Target, a DUF3991 domain-containing protein from Bacillota (possibly a single domain of it): SFVEAVETLMGKTAVMPSVTVKPKQKTEPKILLLPDKSASTDKITEYLFGRGIDYAIIQYCINKGLIFESLRYHNLVCVGFDEKNIPRYASYRATNDRRVLGDCSGSDKHYSFRIADSDSGTVHLFECAIDLLSYATLEKMAGRDWRKDNLVSLAGVYLPKERIEDSTTPAALV

Starting binder, a 64-residue minibinder: NAEELIDKAIEILRKLGYSDDNDATLEFSDSDEEEDDEYDFSKLSGDEKLKLFEKRIKRLKIKV

The two are predicted to dock like this:
Amino acid sequence: SFVEAVETLMGKTAVMPSVTVKPKQKTEPKILLLPDKSASTDKITEYLFGRGIDYAIIQYCINKGLIFESLRYHNLVCVGFDEKNIPRYASYRATNDRRVLGDCSGSDKHYSFRIADSDSGTVHLFECAIDLLSYATLEKMAGRDWRKDNLVSLAGVYLPKERIEDSTTPAALV
Amino acid sequence: NAEELIDKAIEILRKLGYSDDNDATLEFSDSDEEEDDEYDFSKLSGDEKLKLFEKRIKRLKIKV
């Protein structure tokens, strides 16, 4: 139902501090299972750079723990943090010819990958982390502050191509 | 305050036809047109990269 969809999208499993009543069946907290982290970030850096992402932005993400390289398969792991800076979401993607993509077990899609610590009232939504980082790269190339606004990738919500093309209506969406 | 912004963004997306667009096939963006994904962006000029990125990035801007 609409209510259930909203609750799922918003991560209703999060406990509200002032609420002590559980009106229905309790929801068990999900435990996020992250792959082991490689000491190297060479594969993810090469991958993102080859996709055109700015090197300084790649390093920013690595230094903040927003992305890391998985130990076993050298996947790009993109991490989403909650407001207490605890990882609650992670996606993984192959850095080679393999077509691997998914969410790490226990991910809460409400906390999808984001770079959203700006005081701006503007949010830019993207279908994936790579689109987000691509946009940040374009802003930096244009000489603008790529940290000016809030950047959020969506998890489990996709924009149809036909809808985007059909919205030749002016940029009224934003 | 990112969670408030995300909540508003999702709400706007639903009002713009998220439930109405469920009749349309949603495409998984990682399986995009192979032609576009095959370019090595590190070899493109700044102008070429700009044009390709602007055409390929699906972005929705929300002002609160």

The binder's first helix lay against target Val123 and Val152, and its second against a largely helical surface including Gly52, Ser134, Thr137 and Leu138. Its C-terminal strand paired with the target strand around Val123 and Leu125. No measurements back any of this, as all structures and outcomes are computed predictions.

The first mutant was R14P/F28N. Binder Arg14, in the first helix, had no steady target contact, while Phe28, in a loop, rested on target Leu101. The pair was predicted to be harmful, and no reliable complex emerged. Proline may have disrupted the helix, or asparagine may have cost a hydrophobic contact.

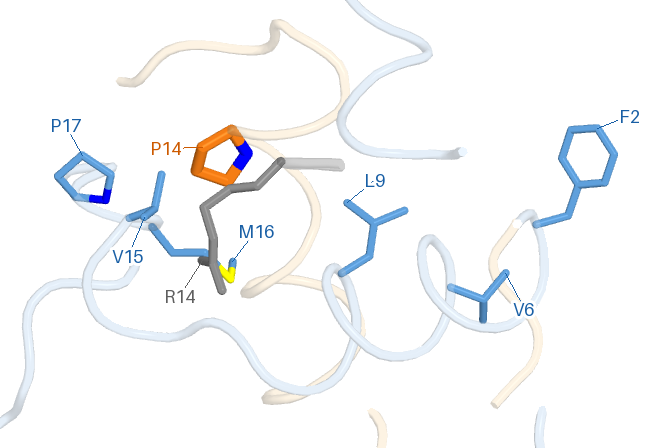
R14P near target Phe2, Val6 and Leu9, with the old side chain in gray, the new one in orange and target residues in blue. Each close-up shows one of several predicted models, with close polar atoms joined by dashes; only those that persist from model to model count as bonds in the text.

D30F/E33Q/V64T changed three loop positions. Asp30 formed a salt bridge with target Arg93, Glu33 had no lasting partner, and Val64 made a backbone hydrogen bond to target Gly121. This mutant scored below the starting design, with its placement uncertain. Losing the salt bridge was one possible cause.

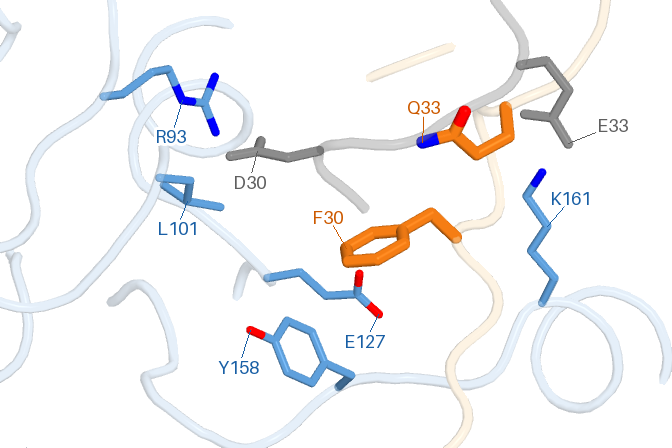
D30F and E33Q with target Arg93, Leu101 and Glu127.

Y18V replaced a loop tyrosine that only grazed target Gly156 and Val157. It underperformed in silico and could not be placed with confidence. Such faint contacts hardly explained that, though the tyrosine may have supported the loop's shape.

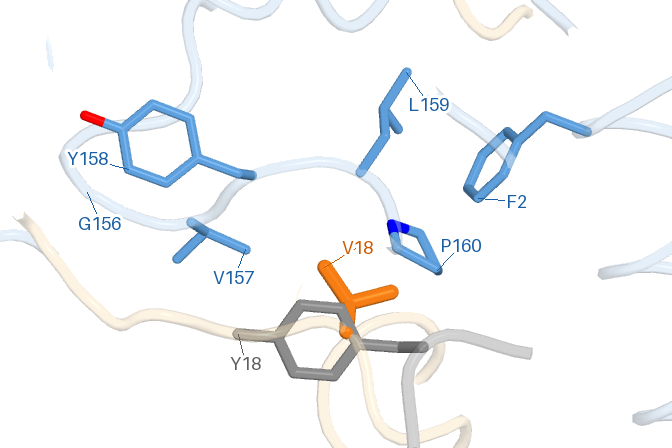
Y18V beside target Gly156, Val157 and Tyr158.

L5Y altered a first-helix leucine that sat on target Val123. It was predicted to strengthen binding and became the current lead. Tyr5 lay along the target's Asp119, Ser120 and Gly121, where a flat ring probably covered the loop better. The binder shifted, bringing Ala9 onto Val123, Ala2 onto Ala116 and Glu3 into a salt bridge with Arg114.

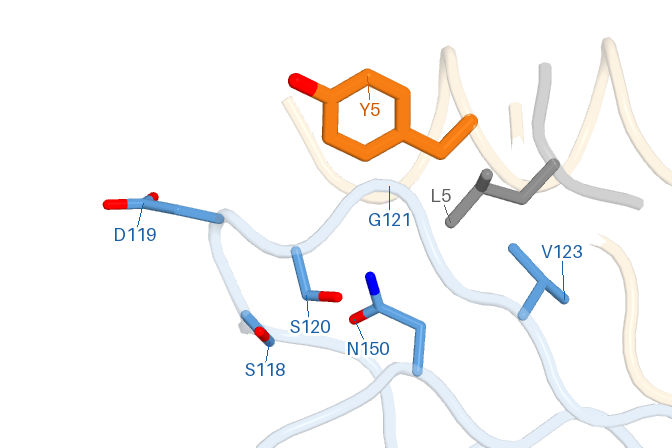
L5Y with target Asp119, Ser120, Gly121 and Val123.

E54R reversed a charge in the second helix, where Glu54 brushed target Leu138. The swap was computed to be unfavorable. Arg54 made the same faint contact, but the binder moved: Phe41 gained a backbone hydrogen bond to target Gly50, while Ile6 left target Arg114 and Val123 and Leu26 left Leu101. The lost packing may have mattered more than anything local.

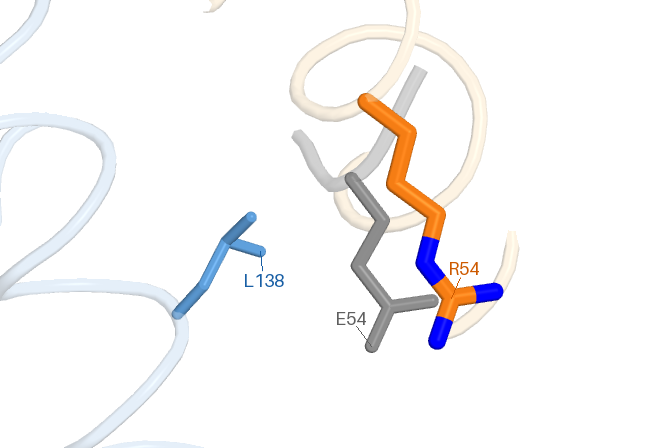
E54R next to target Leu138.

Next came Y18L/S29E/R59F. In the current lead, Tyr18 lay against target Tyr158, Leu159 and Pro160 and hydrogen-bonded to the Leu159 backbone. Ser29 skimmed target Cys128, and Arg59, in the strand, hydrogen-bonded to His124 while lying across Phe126 and Tyr135. The mutant scored far below the lead and gave no dependable pose. Removing the polar groups at 18 and 59 could have contributed.

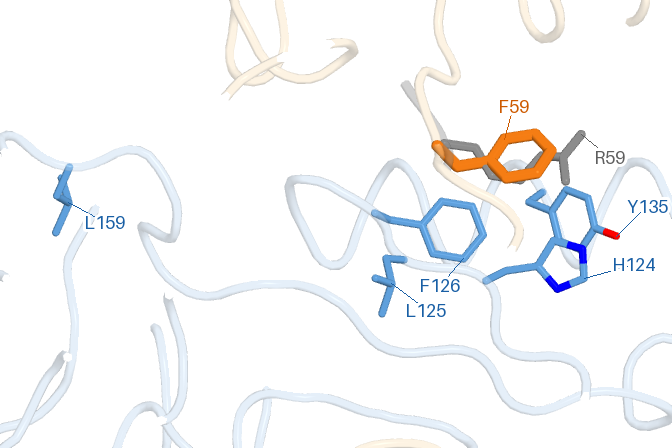
R59F among target His124, Phe126 and Tyr135.

R56H replaced a second-helix arginine that sat near the like charge of target Arg51. It was predicted to be very harmful, leaving no convincing complex. Easing the repulsion evidently did not suffice, and the contacts seen at that stage did not explain the result.

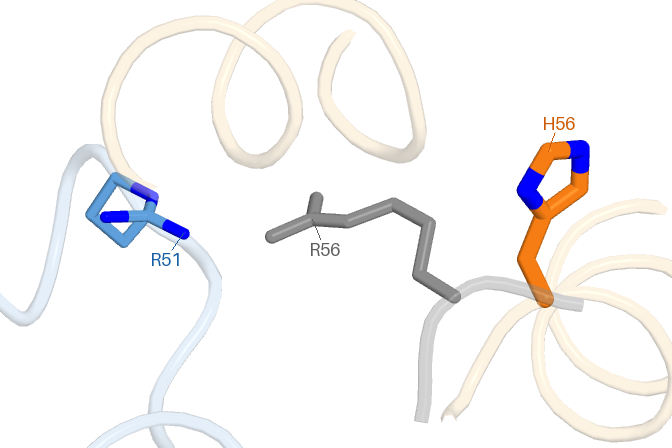
R56H near target Arg51.

Y5R/Y18F changed both the tyrosine on the target's Asp119 to Gly121 loop and the one bonded to the Leu159 backbone. Together they were predicted to weaken binding greatly, and the pose became unreliable. Position 5 lost its ring and position 18 its hydroxyl, and either might have been responsible.

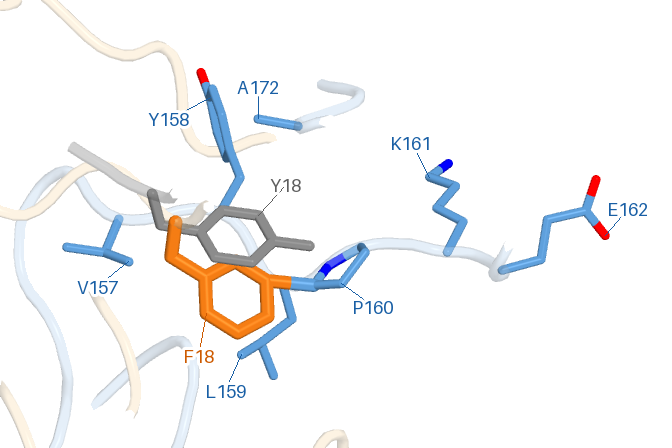
Y18F with target Tyr158, Leu159 and Pro160.

E3Y/K49R/L60I spanned both helices and the strand. Glu3 paired with target Arg114 but was also close to the acidic Glu83. Lys49 hydrogen-bonded to the target Gly52 backbone and touched Met141, while Leu60 paired with target Leu125 and touched Leu159. This mutant outperformed the current lead in silico and replaced it.

Tyr3 hydrogen-bonded to the backbone of target Phe81 and Asp82 and nestled against Glu83, Tyr111, Arg114 and Ala116. Arg49 kept only a faint touch on Gly52, and Ile60 retained the strand pairing. The binder also shifted, bringing Ile6 onto target Asn150 and Ile10 onto Leu154. A neutral ring between opposite charges looked the likeliest source of the gain, although E3Y was never tested alone.

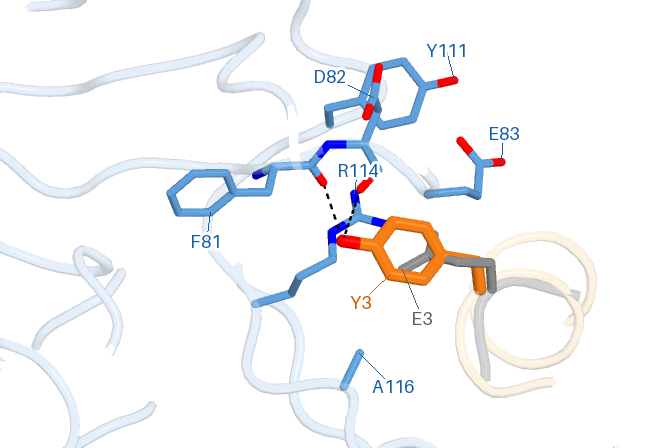
E3Y with target Phe81, Asp82, Glu83, Tyr111 and Arg114.

D20E/F53I combined a loop position lacking steady contacts with a second-helix phenylalanine that now touched only target Ser134. It was predicted to be harmless but no improvement, so it was not kept. Neither new residue held a target contact, suggesting that Phe53 had contributed little in this pose.

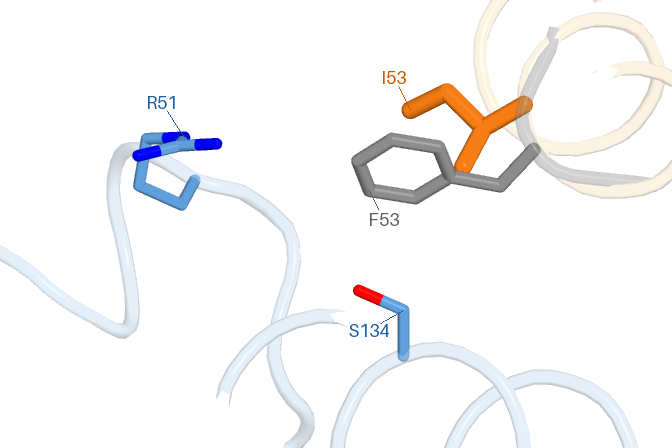
F53I near target Arg51 and Ser134.

S29T added a methyl group to a loop serine that by then had no stable partner. It scored level with the current lead and was left behind. Thr29 was equally unengaged, and a shift that took Phe53 off target Ser134 had no apparent cost.

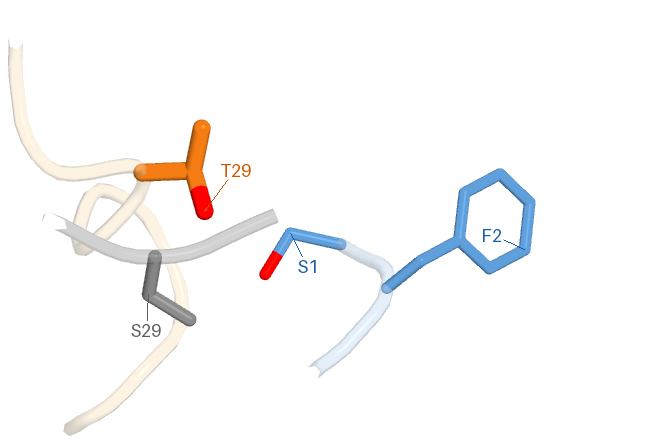
S29T with target Ser1 and Phe2.

Y3K/F53H/I62T altered the tyrosine beside target Phe81, the phenylalanine on Ser134, and a strand isoleucine that paired with Val123 and leaned on Leu125. The combination was computed to be strongly unfavorable, with no trustworthy pose. Lysine near target Arg114 and a more polar residue against Leu125 were both plausible liabilities, and the histidine could not be cleared either.

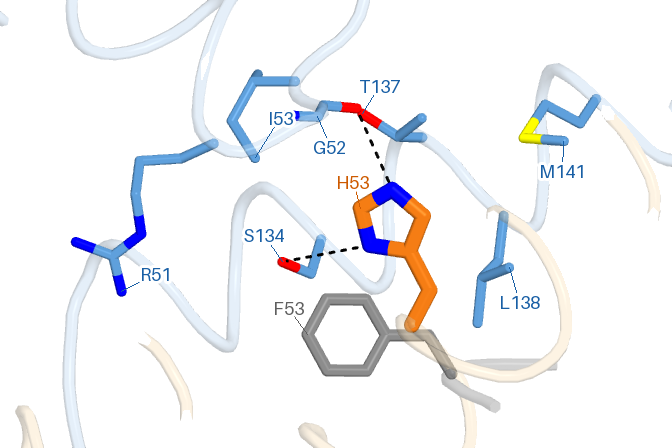
F53H with target Gly52, Ser134, Thr137 and Leu138.

In D37N/L50F/I60D, the original Asp37 was an unengaged loop residue, Leu50 in the second helix contacted target Leu138 and Met141, and Ile60 paired with Leu125. The mutant scored below the current lead. Asn37 stayed free, Phe50 kept only Leu138, and binder Asp7 lost a hydrogen bond to target His110. Asp60 preserved the pairing, but a carboxylate against a leucine, in a residue poorly suited to strands, may have been costly.

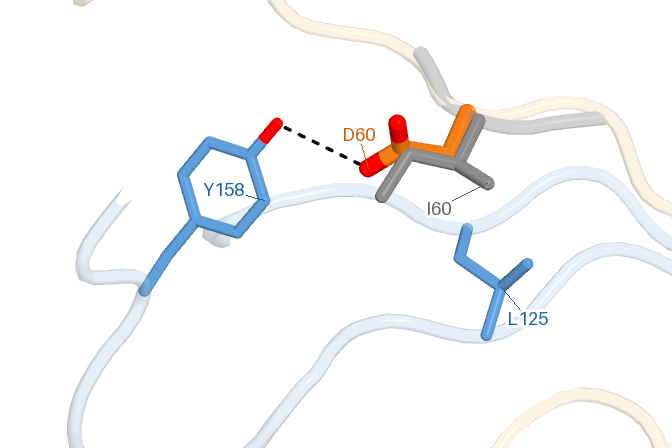
I60D beside target Leu125 and Tyr158.

A2P changed the start of the first helix, where Ala2 touched target Ala116. It was computed to be neutral and was not adopted. Pro2 also reached target Asp117, while Tyr3 slipped off Ala116. Proline is often tolerated in a helix's first turn, which may have applied here.

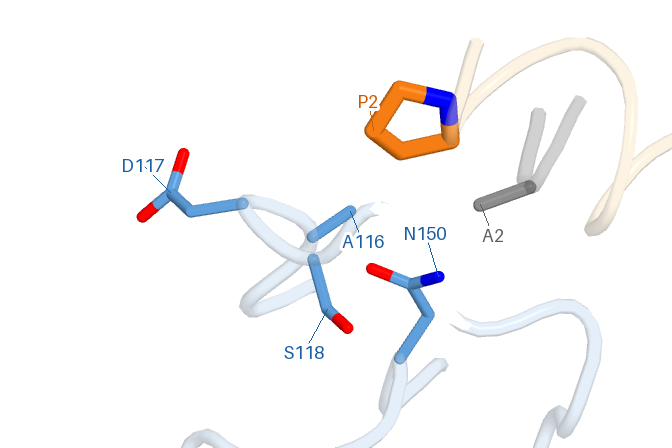
A2P with target Ala116 and Asp117.

L50K/F53L changed neighbors on the second helix, with Leu50 on target Leu138 and Met141 and Phe53 on Ser134. The pair was predicted to be helpful and became the current lead. Lys50 kept Leu138, while Leu53 settled among target Gly52, Ser134, Thr137 and Leu138. Binder Arg49 hydrogen-bonded to the Gly52 backbone, and Arg56 bonded to the Arg51 backbone and rested on Ile130. Leucine may have seated the helix better than the bulkier phenylalanine or the beta-branched isoleucine, though Lys50 could share the credit.

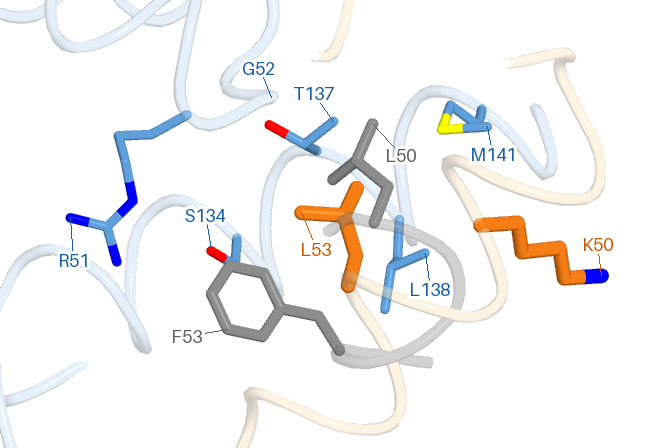
L50K and F53L with target Gly52, Ser134, Thr137 and Leu138.

A2P/D37E/E38D revisited the alanine on target Ala116 and exchanged two loop acids that had no steady contacts. It performed about as well in silico as the current lead, which stayed in place. Pro2 again reached target Asp117, the acids remained free, and Phe41 lost its backbone bond to target Gly50 without evident penalty.

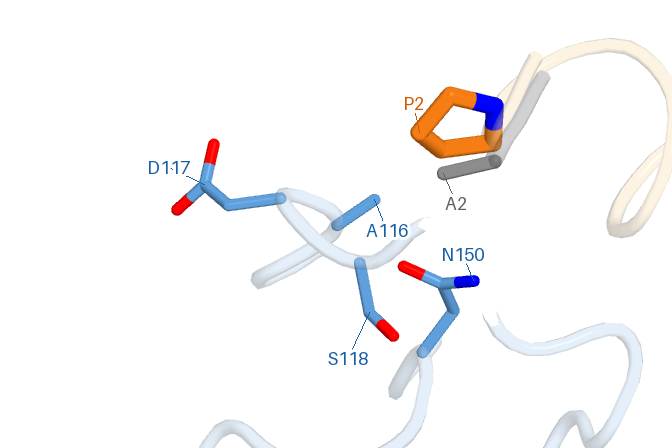
A2P beside target Ala116, Asp117 and Ser118.

The best design carried E3Y/L5Y/K49R/L50K/F53L/L60I and scored far above the start, with a confidently predicted interface: NAYEYIDKAIEILRKLGYSDDNDATLEFSDSDEEEDDEYDFSKLSGDERKKLLEKRIKRIKIKV

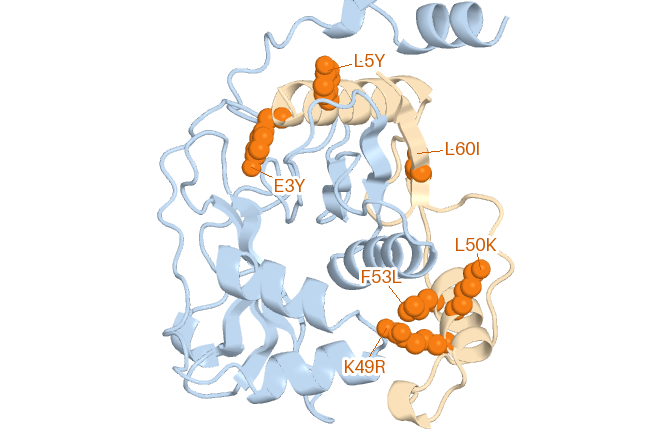
The final complex, with the target in pale blue, the binder in pale orange and the changed side chains as orange spheres.

For this target, the predictions favored tyrosines on the binder's first helix, at position 3 beside target Phe81 and Arg114 and at 5 along the Asp119 to Gly121 loop. Ile6, Ala9 and Ile10 supplied aliphatic packing against target Val123, Val152 and Leu154. On the second helix, they favored leucine at 53 against target Ser134 and Leu138, accompanied by Lys50, and arginine at 56, which ultimately bonded to the target Arg51 backbone and Ser134 despite the nearby like charge. Tyr18 was worth keeping, as was a strand pairing with target Gly121 to Leu125, with Arg59 on His124 and hydrophobic residues at 60 and 62.

The clearest things to avoid were histidine at 56, arginine at 54 and valine at 18, each predicted to be harmful alone. Positive charges at 3 or 5, polar residues at 60 or 62 and proline at 14 were also suspect, but appeared only alongside other mutations. Conservative changes at the unengaged loop positions offered no predicted gain.